The target is a GNAT family N-acetyltransferase from Streptomyces.

Target sequence: MDLPQPLTLRPFRPAADAPTLRSWLSGPTDLMTWAGPNFRWPLDDAQLTAYAAEPGRRTWTGVSPDGTPLGHVSLADGRLGRVLIAPGARGRGLGERLVSLAVRVGFDELDLPEIVLGVWTHNTAALRIYEKLGFRTTATLEAVETVDGTPWSVHRMRLTASDRRQ

Starting binder: SIITLADLMEDLKDDPDFLVLLAEIRAMKPVFAREGRAAGLSEAEIARRYRIYFTRNVSFYYMRFNGIF

Structure prediction before any mutation:
């Protein structure tokens, strides 16, 4: 069995972490995939500062044991999102670990009754992670965005505290 | 379940903040027509661009209000 590298969460620091986070996104399509319609390209420090300061939002950098930033995740009033893994670190189970850590914070520290998220229907890697962690699709919104002439649809997914323990 | 734009509009029909947004979205239709014609776009392309704009703004409102993104 090949265990993933230990990953821990620390608070996202916009001033210190923004250049690294921006480096993980290569264009407006990546930005839309990561965050939906909530930012504009080019992504800048002002946008990330405002995002991190939103009331009810917690943001984290996922770090390796030596402190190297490898990922980003957010919870905002029970909404999980902004899940991103550094491009060179993908395919190593770190996305699942990152989401699992945020879910634990939501249920165990914040006492949330449920966690919800949105995921583009074509983002099959993310969808597989969420399904594996017990999230279930509750709705699919058709053609809510158009990217390079292609309509994108989104699944709304949900995990309840009671379903987590089963 | 599958949710269409029509379903979103029905769910939001009594939301006063949405109705203000919807009026603003609709007020842009003649702007798309004027600017599209000035740019040499066909009527079909103008309609397509407005439909994308309309869908984007309604969907963004719905998604933010319902915790999707």
């Amino acid at each position: 069995m090949d265990l993933p590298q230990p990953l821990t969460l620390r608070p996202f620091r916009p001033a210190a972490d923004a250049p690294t986070l921006r480096s993980w996104l290569s264009g407006p399509t990546d930005l839309m995939t990561w965050a939906g319609p909530n930012f504009r390209w080019p992504l800048d420090d002002a946008q990330l500062t405002a995002y991190a300061a939103e009331p009810g939002r917690r943001t984290w950098t996922g770090v390796s044991p030596d402190g190297t930033p490898l990922g980003h995740v957010s919870l905002a009033d029970g909404r999980l999102g902004r899940v991103l893994i550094a491009p060179g670190a993908r395919g190593r189970g770190l996305g699942e670990r990152l989401v699992s850590l945020a879910v634990r914070v939501g249920f165990d520290e914040l006492d949330l009754p449920e966690i919800v998220l949105g995921v583009w229907t074509h983002n099959t890697a993310a969808l597989r992670i969420y399904e594996k962690l017990g999230f279930r699709t509750t709705a699919t919104l058709e053609a809510v965005e158009t990217v390079d002439g292609t309509p994108w649809s989104v699944h709304r997914m949900r995990l309840t505290a009671s379903d987590r323990r089963q | 379940s599958i949710i269409t734009l029509a379903d979103l509009m029905e769910d939001l029909k009594d939301d006063p903040d949405f109705l203000v947004l919807l009026a603003e979205i609709r007020a842009m239709k003649p702007v798309f027509a004027r600017e599209g014609r000035a740019a040499g776009l066909s009527e079909a392309e103008i309609a397509r661009r407005y439909r994308i704009y309309f869908t984007r703004n309604v969907s963004f409102y719905y998604m933010r209000f319902n915790g999707i993104f």

All structures and binding effects here are computed predictions that only experiments could confirm.

The first round put leucine in place of both Ile68 and Phe69 in the binder's C-terminal loop. Ile68 had touched target Leu141, Val154 and Arg156 and paired backbones with Gly118, while Phe69 lay against a patch including target Trp120. Predicted binding weakened sharply, and no reliable complex emerged. Leucine preserved hydrophobicity, so shape probably mattered at one position or both.

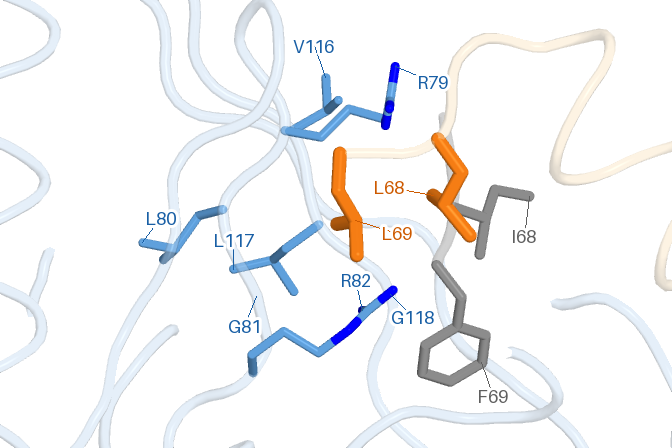
Leucines in place of Ile68 and Phe69, overlaid on the earlier pose near target Arg82 and Gly118, with old side chains gray, new ones orange and target residues blue. Each close-up shows one of several predicted models, with close polar atoms joined by dashes; some don't hold up in repeat predictions, and the text doesn't count them.

Round two introduced tyrosine in place of Phe18, which had no steady target contact, and histidine in place of Phe60, which rested on target Pro37 and Glu145. The modelled interface improved, and this design became the baseline. His60 kept the proline contact and hydrogen-bonded to Glu145, while the backbone of binder Asn66 gained a bond to target Arg156, though some packing elsewhere was lost. A polar ring plausibly suited the carboxylate better, but neither replacement was tested alone.

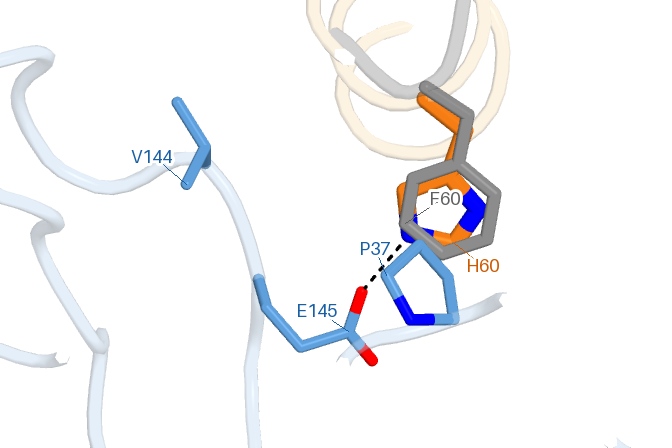
Histidine in place of Phe60, beside target Pro37 and Glu145.

Next came valine in place of Ile3, which touched target Ala139 and Leu141, and proline in place of Arg56, the salt-bridge partner of target Glu145. The pair was predicted to weaken binding and was dropped. Val3 retained backbone bonds to target Thr140 and Glu142 but lost Ala139. Pro56 only grazed the target, forfeiting the salt bridge and possibly straining the binder's third helix.

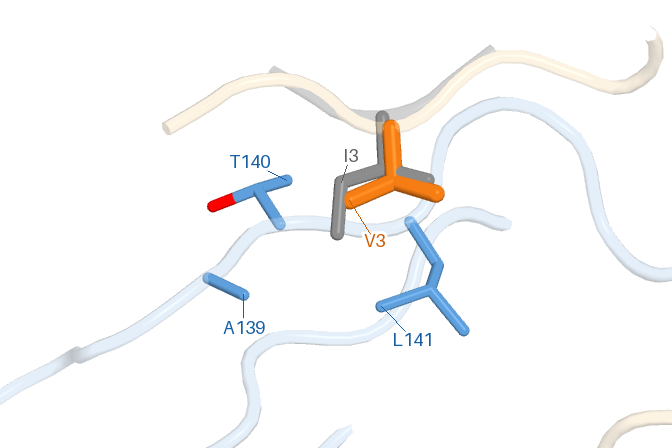
Valine in place of Ile3, near target Ala139 and Leu141.

Round four tested asparagine in place of Ile3, against the same target alanine and leucine. By the model, this design was far less likely to bind, and it had no dependable placement. A polar amide was probably a poor match for that nonpolar surface.

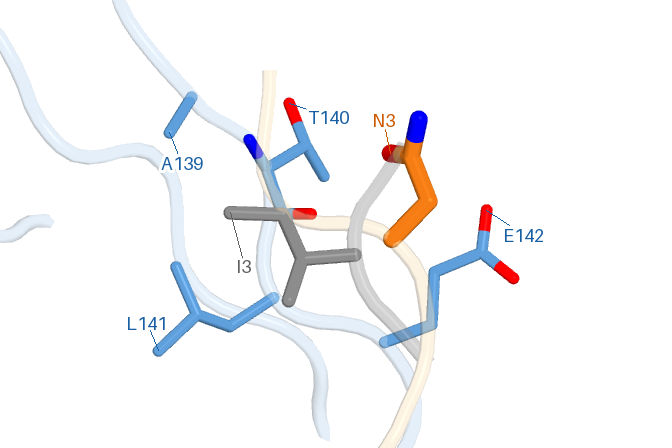
Asparagine in place of Ile3, alongside target Ala139 through Glu142.

The fifth round combined tyrosine in place of Ser1, whose backbone paired with target Thr140, and methionine in place of Ile68, which touched target Val154 and Arg156. The modelled interface deteriorated severely, leaving no trustworthy contacts. Either the bulky ring or the flexible, unbranched methionine could have been responsible.

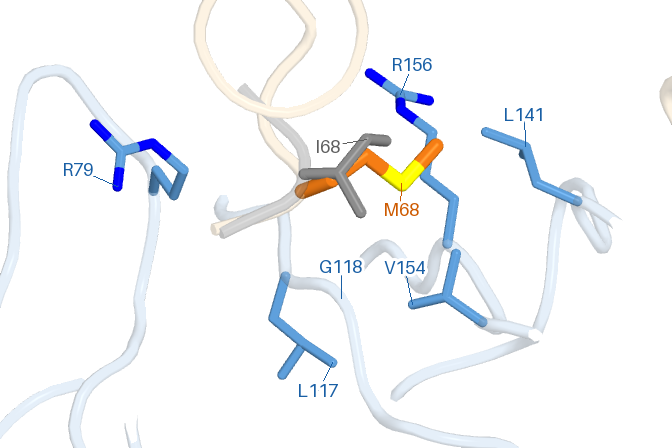
Methionine in place of Ile68, among target Gly118, Val154 and Arg156.

Round six put asparagine in place of Leu8, a first-helix residue touching target Leu141. Predicted binding fell steeply, and the binder's position became uncertain. Asparagine, polar and a poor helix former, may have disturbed the binder's own packing.

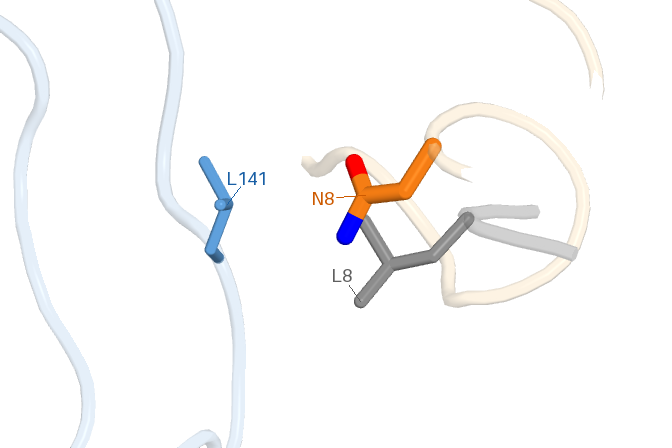
Asparagine in place of Leu8, near target Leu141.

Round seven restored phenylalanine in place of His60, the partner of target Pro37 and Glu145, and added proline in place of Arg64, which brushed target Asn38. The model rated binding much less likely and found no convincing arrangement. Because the starting design had docked with Phe60, helix disruption by proline was the likelier cause, perhaps compounded by losing histidine's hydrogen bond.

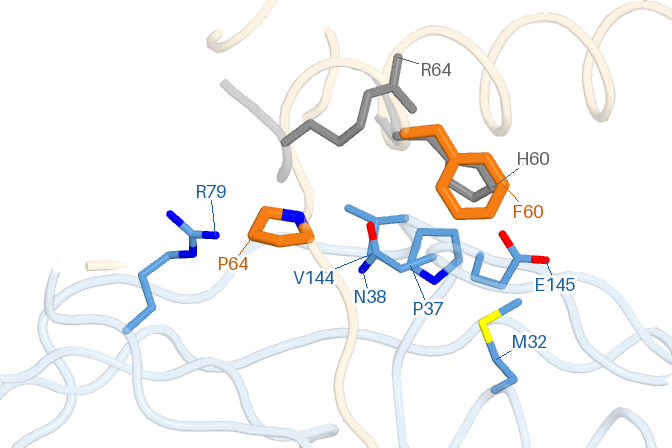
Phenylalanine in place of His60 and proline in place of Arg64, overlaid on the earlier pose near target Pro37, Asn38 and Glu145.

In round eight, alanine in place of Ile2 accompanied valine in place of Ile3. Together these isoleucines had covered target Ala139 through Glu142. The modelled interface deteriorated greatly and lost its defined geometry. Val3 had still docked in round three, which suggested that trimming Ile2, or both neighbours together, removed too much packing.

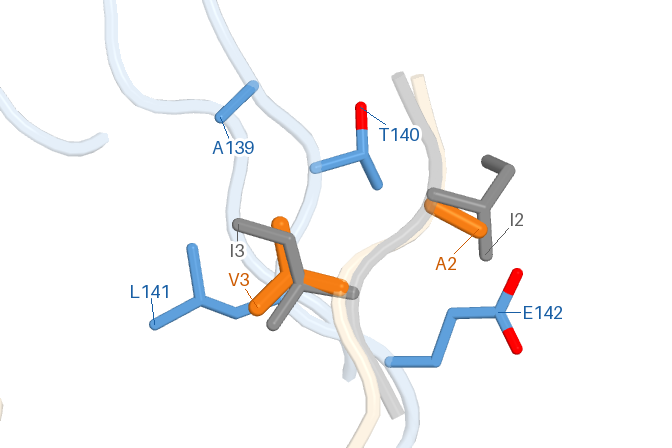
Alanine in place of Ile2 and valine in place of Ile3, along target Ala139 through Glu142.

Round nine brought valine in place of Leu8, next to target Leu141, and aspartate in place of Asn66, whose backbone bonded to target Arg156. The replacements were predicted to weaken binding greatly, with no credible complex. Both newcomers are relatively poor helix formers, but their effects could not be separated.

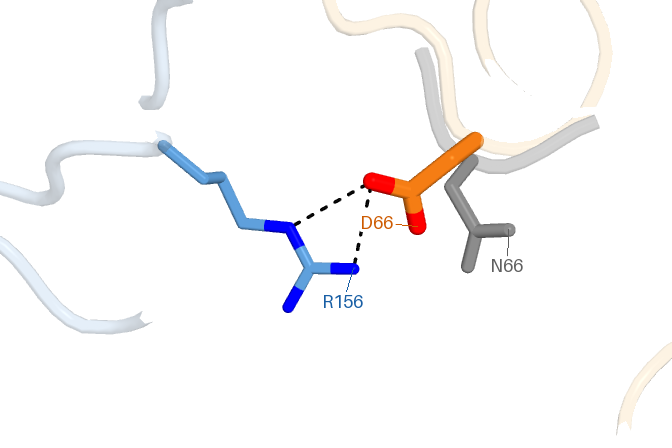
Aspartate in place of Asn66, beside target Arg156.

The tenth round repeated aspartate in place of Asn66, now with isoleucine in place of Thr55, which skimmed target Ala143. Binding again became far less likely by the model, and no settled orientation appeared. Suspicion fell on the shared aspartate, although it was never isolated. A nearby arginine need not reward negative charge when the existing bond runs through the backbone.

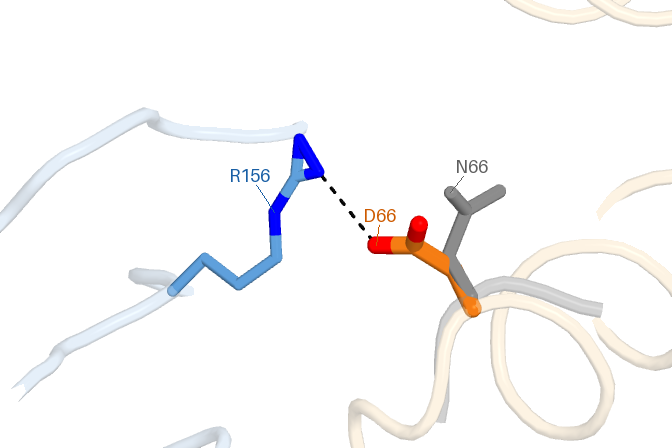
Aspartate in place of Asn66, with target Arg156 drawn.

Round eleven tried isoleucine in place of Leu8, the neighbour of target Leu141. This was predicted to strengthen binding and became the baseline. Ile8 itself made no steady target contact, but binder Ile68 regained target Leu141 and binder Phe69 reached target Val119, while hydrogen bonds to the target backbone at Thr146 and Gly118 disappeared. The benefit was probably indirect, through repacking within the binder.

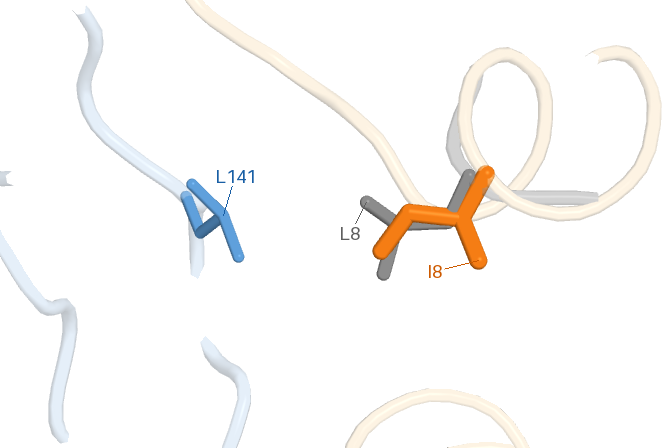
Isoleucine in place of Leu8, near target Leu141.

Round twelve set tyrosine in place of Phe69, then nestled among target Ala35, Gly36, Gly118, Val119, Trp120 and Val154. The modelled interface deteriorated drastically, and the binder could not be placed reliably. The pocket presumably lacked room or a hydrogen-bonding partner for the added hydroxyl.

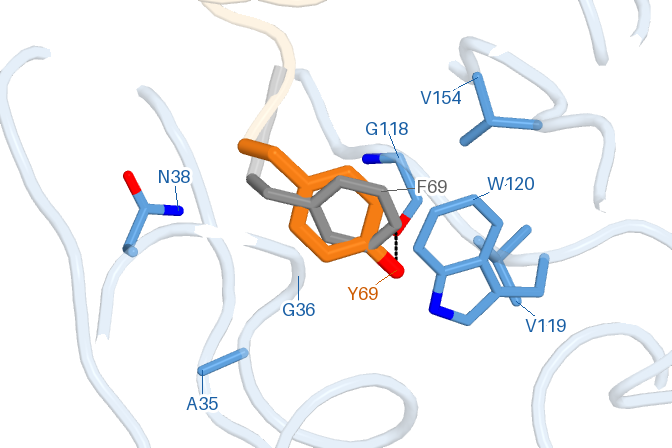
Tyrosine in place of Phe69, among target Gly36, Trp120 and Val154.

Round thirteen used valine in place of Ser1, the backbone partner of target Thr140, and asparagine in place of Met63, which lay across target Pro37 and Val144. Predicted binding was much weaker, without a clear docking mode. A short amide would cover those nonpolar residues poorly, though valine may also have contributed.

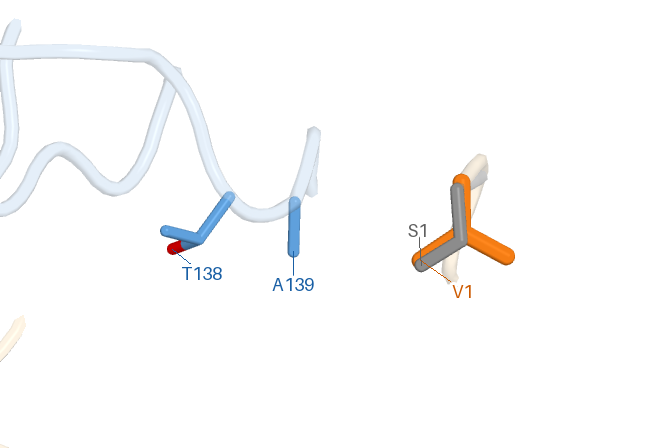
Valine in place of Ser1, near target Thr138 and Ala139.

In round fourteen, glutamate in place of Ala44 and lysine in place of Phe65 altered third-helix sites with no steady target contact. The model judged this design more likely to bind, and both replacements entered the baseline. Neither new residue engaged the target, so their contacts did not explain the gain. Charged side chains may simply have suited the binder's surface.

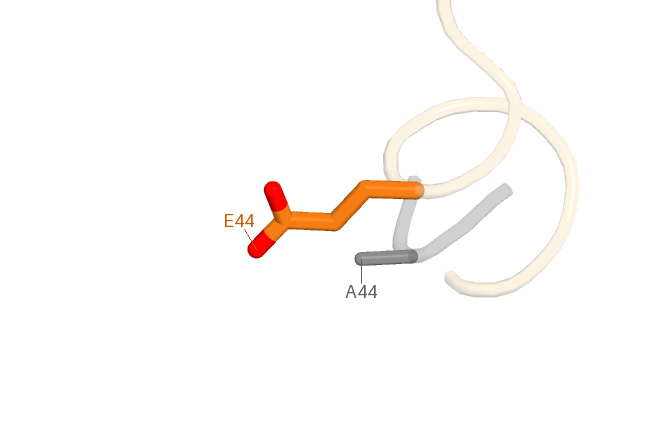
Glutamate in place of Ala44, with no target residue near enough to draw.

Round fifteen paired phenylalanine in place of Asn66, bonded to target Arg156, with leucine in place of Phe69, in the pocket by target Trp120. Predicted binding weakened. Phe66 lost the backbone bond and only brushed the target. Leu69 stayed in the pocket, its backbone bonding to target Asn38 and Arg82, but missed Ala35, Gly36 and Val119. Either loss could have accounted for the decline.

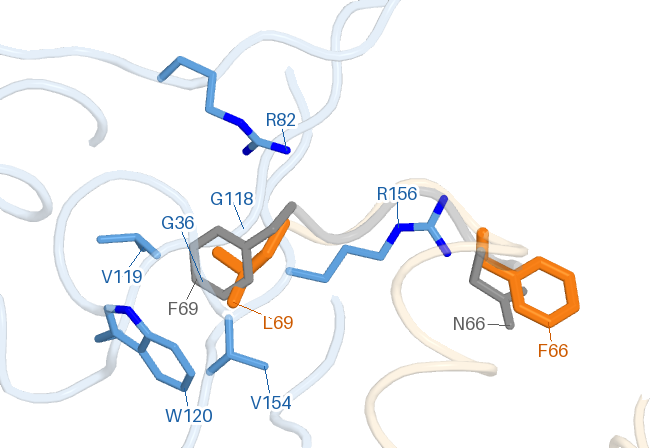
Phenylalanine in place of Asn66 and leucine in place of Phe69, near target Arg82, Trp120 and Arg156.

Round sixteen put tyrosine in place of Ile3, which leaned on target Leu141, and glycine in place of the pocket residue Phe69. By the model, binding became far less likely, and no well-defined complex remained. Glycine would leave the pocket empty, while tyrosine might crowd the target strand.

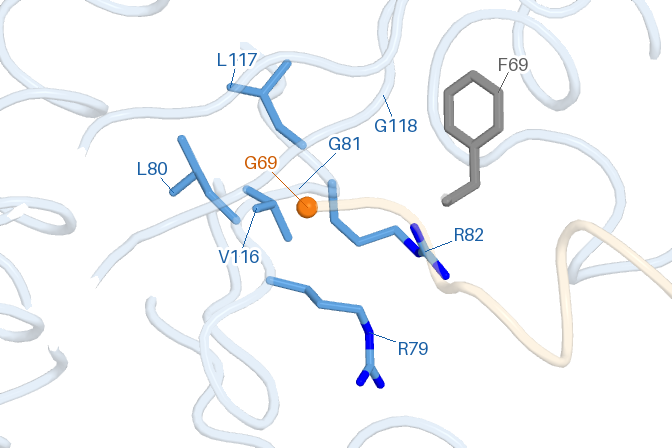
Glycine in place of Phe69, overlaid on the earlier pose near target Arg82 and Gly118.

Round seventeen tested leucine in place of Ile3 and valine in place of Ile68, both of which touched target Leu141 and bonded to the target backbone. Predicted binding was essentially unchanged, and the baseline stood. Both new residues preserved their predecessors' contacts, probably through their similar aliphatic character, although binder Ile2 slipped off target Thr140.

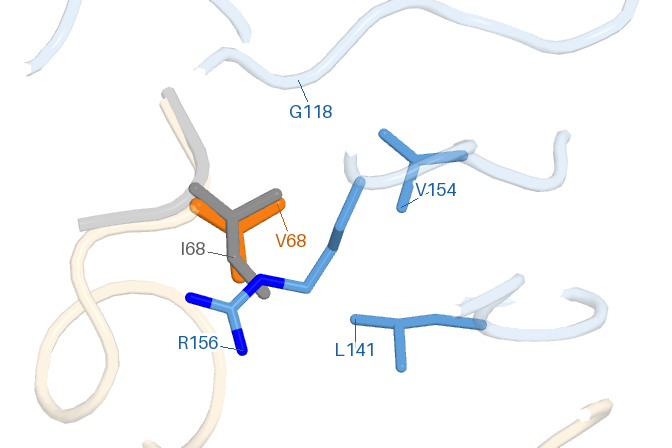
Valine in place of Ile68, among target Gly118, Leu141, Val154 and Arg156.

The best design was therefore that of round fourteen, carrying Ile8, Tyr18, Glu44, His60 and Lys65. Its interface was confidently modelled, and it was predicted to be far more likely to bind than the starting design.

Final binder: SIITLADIMEDLKDDPDYLVLLAEIRAMKPVFAREGRAAGLSEEEIARRYRIYFTRNVSHYYMRKNGIF

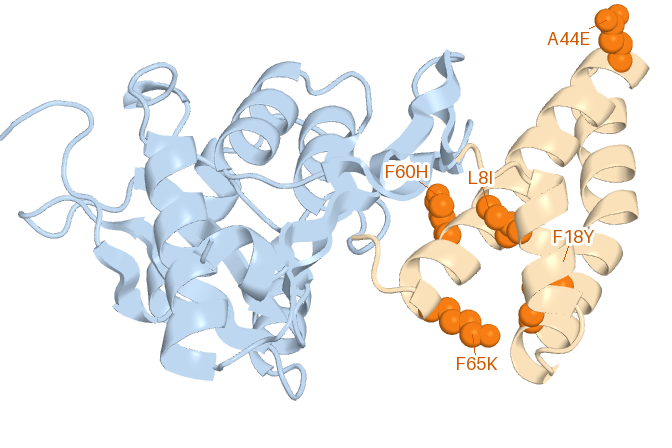
The final complex, with the target pale blue, the binder pale orange and side chains differing from the start as orange spheres.

Overall, the predictions favored a binder gripping this target with both ends. At the N-terminus, that meant backbone pairing with target Thr140 and Glu142, supported by isoleucine at binder position 2 and isoleucine or leucine at 3. At the C-terminus, it meant isoleucine or valine at 68 and phenylalanine at 69, beside target Trp120. Between them, the preferred designs offered Arg56 and His60 to target Glu145, laid Met63 over target Pro37 and Val144, and kept Asn66 near target Arg156, with Ile8 apparently helping indirectly.

The clearest things to avoid were asparagine at binder positions 3 or 8 and tyrosine at 69. On the weaker evidence of paired replacements, the predictions also disfavored proline in the third helix, aspartate at 66, leucine or methionine at 68, and smaller side chains at 2, 63 or 69.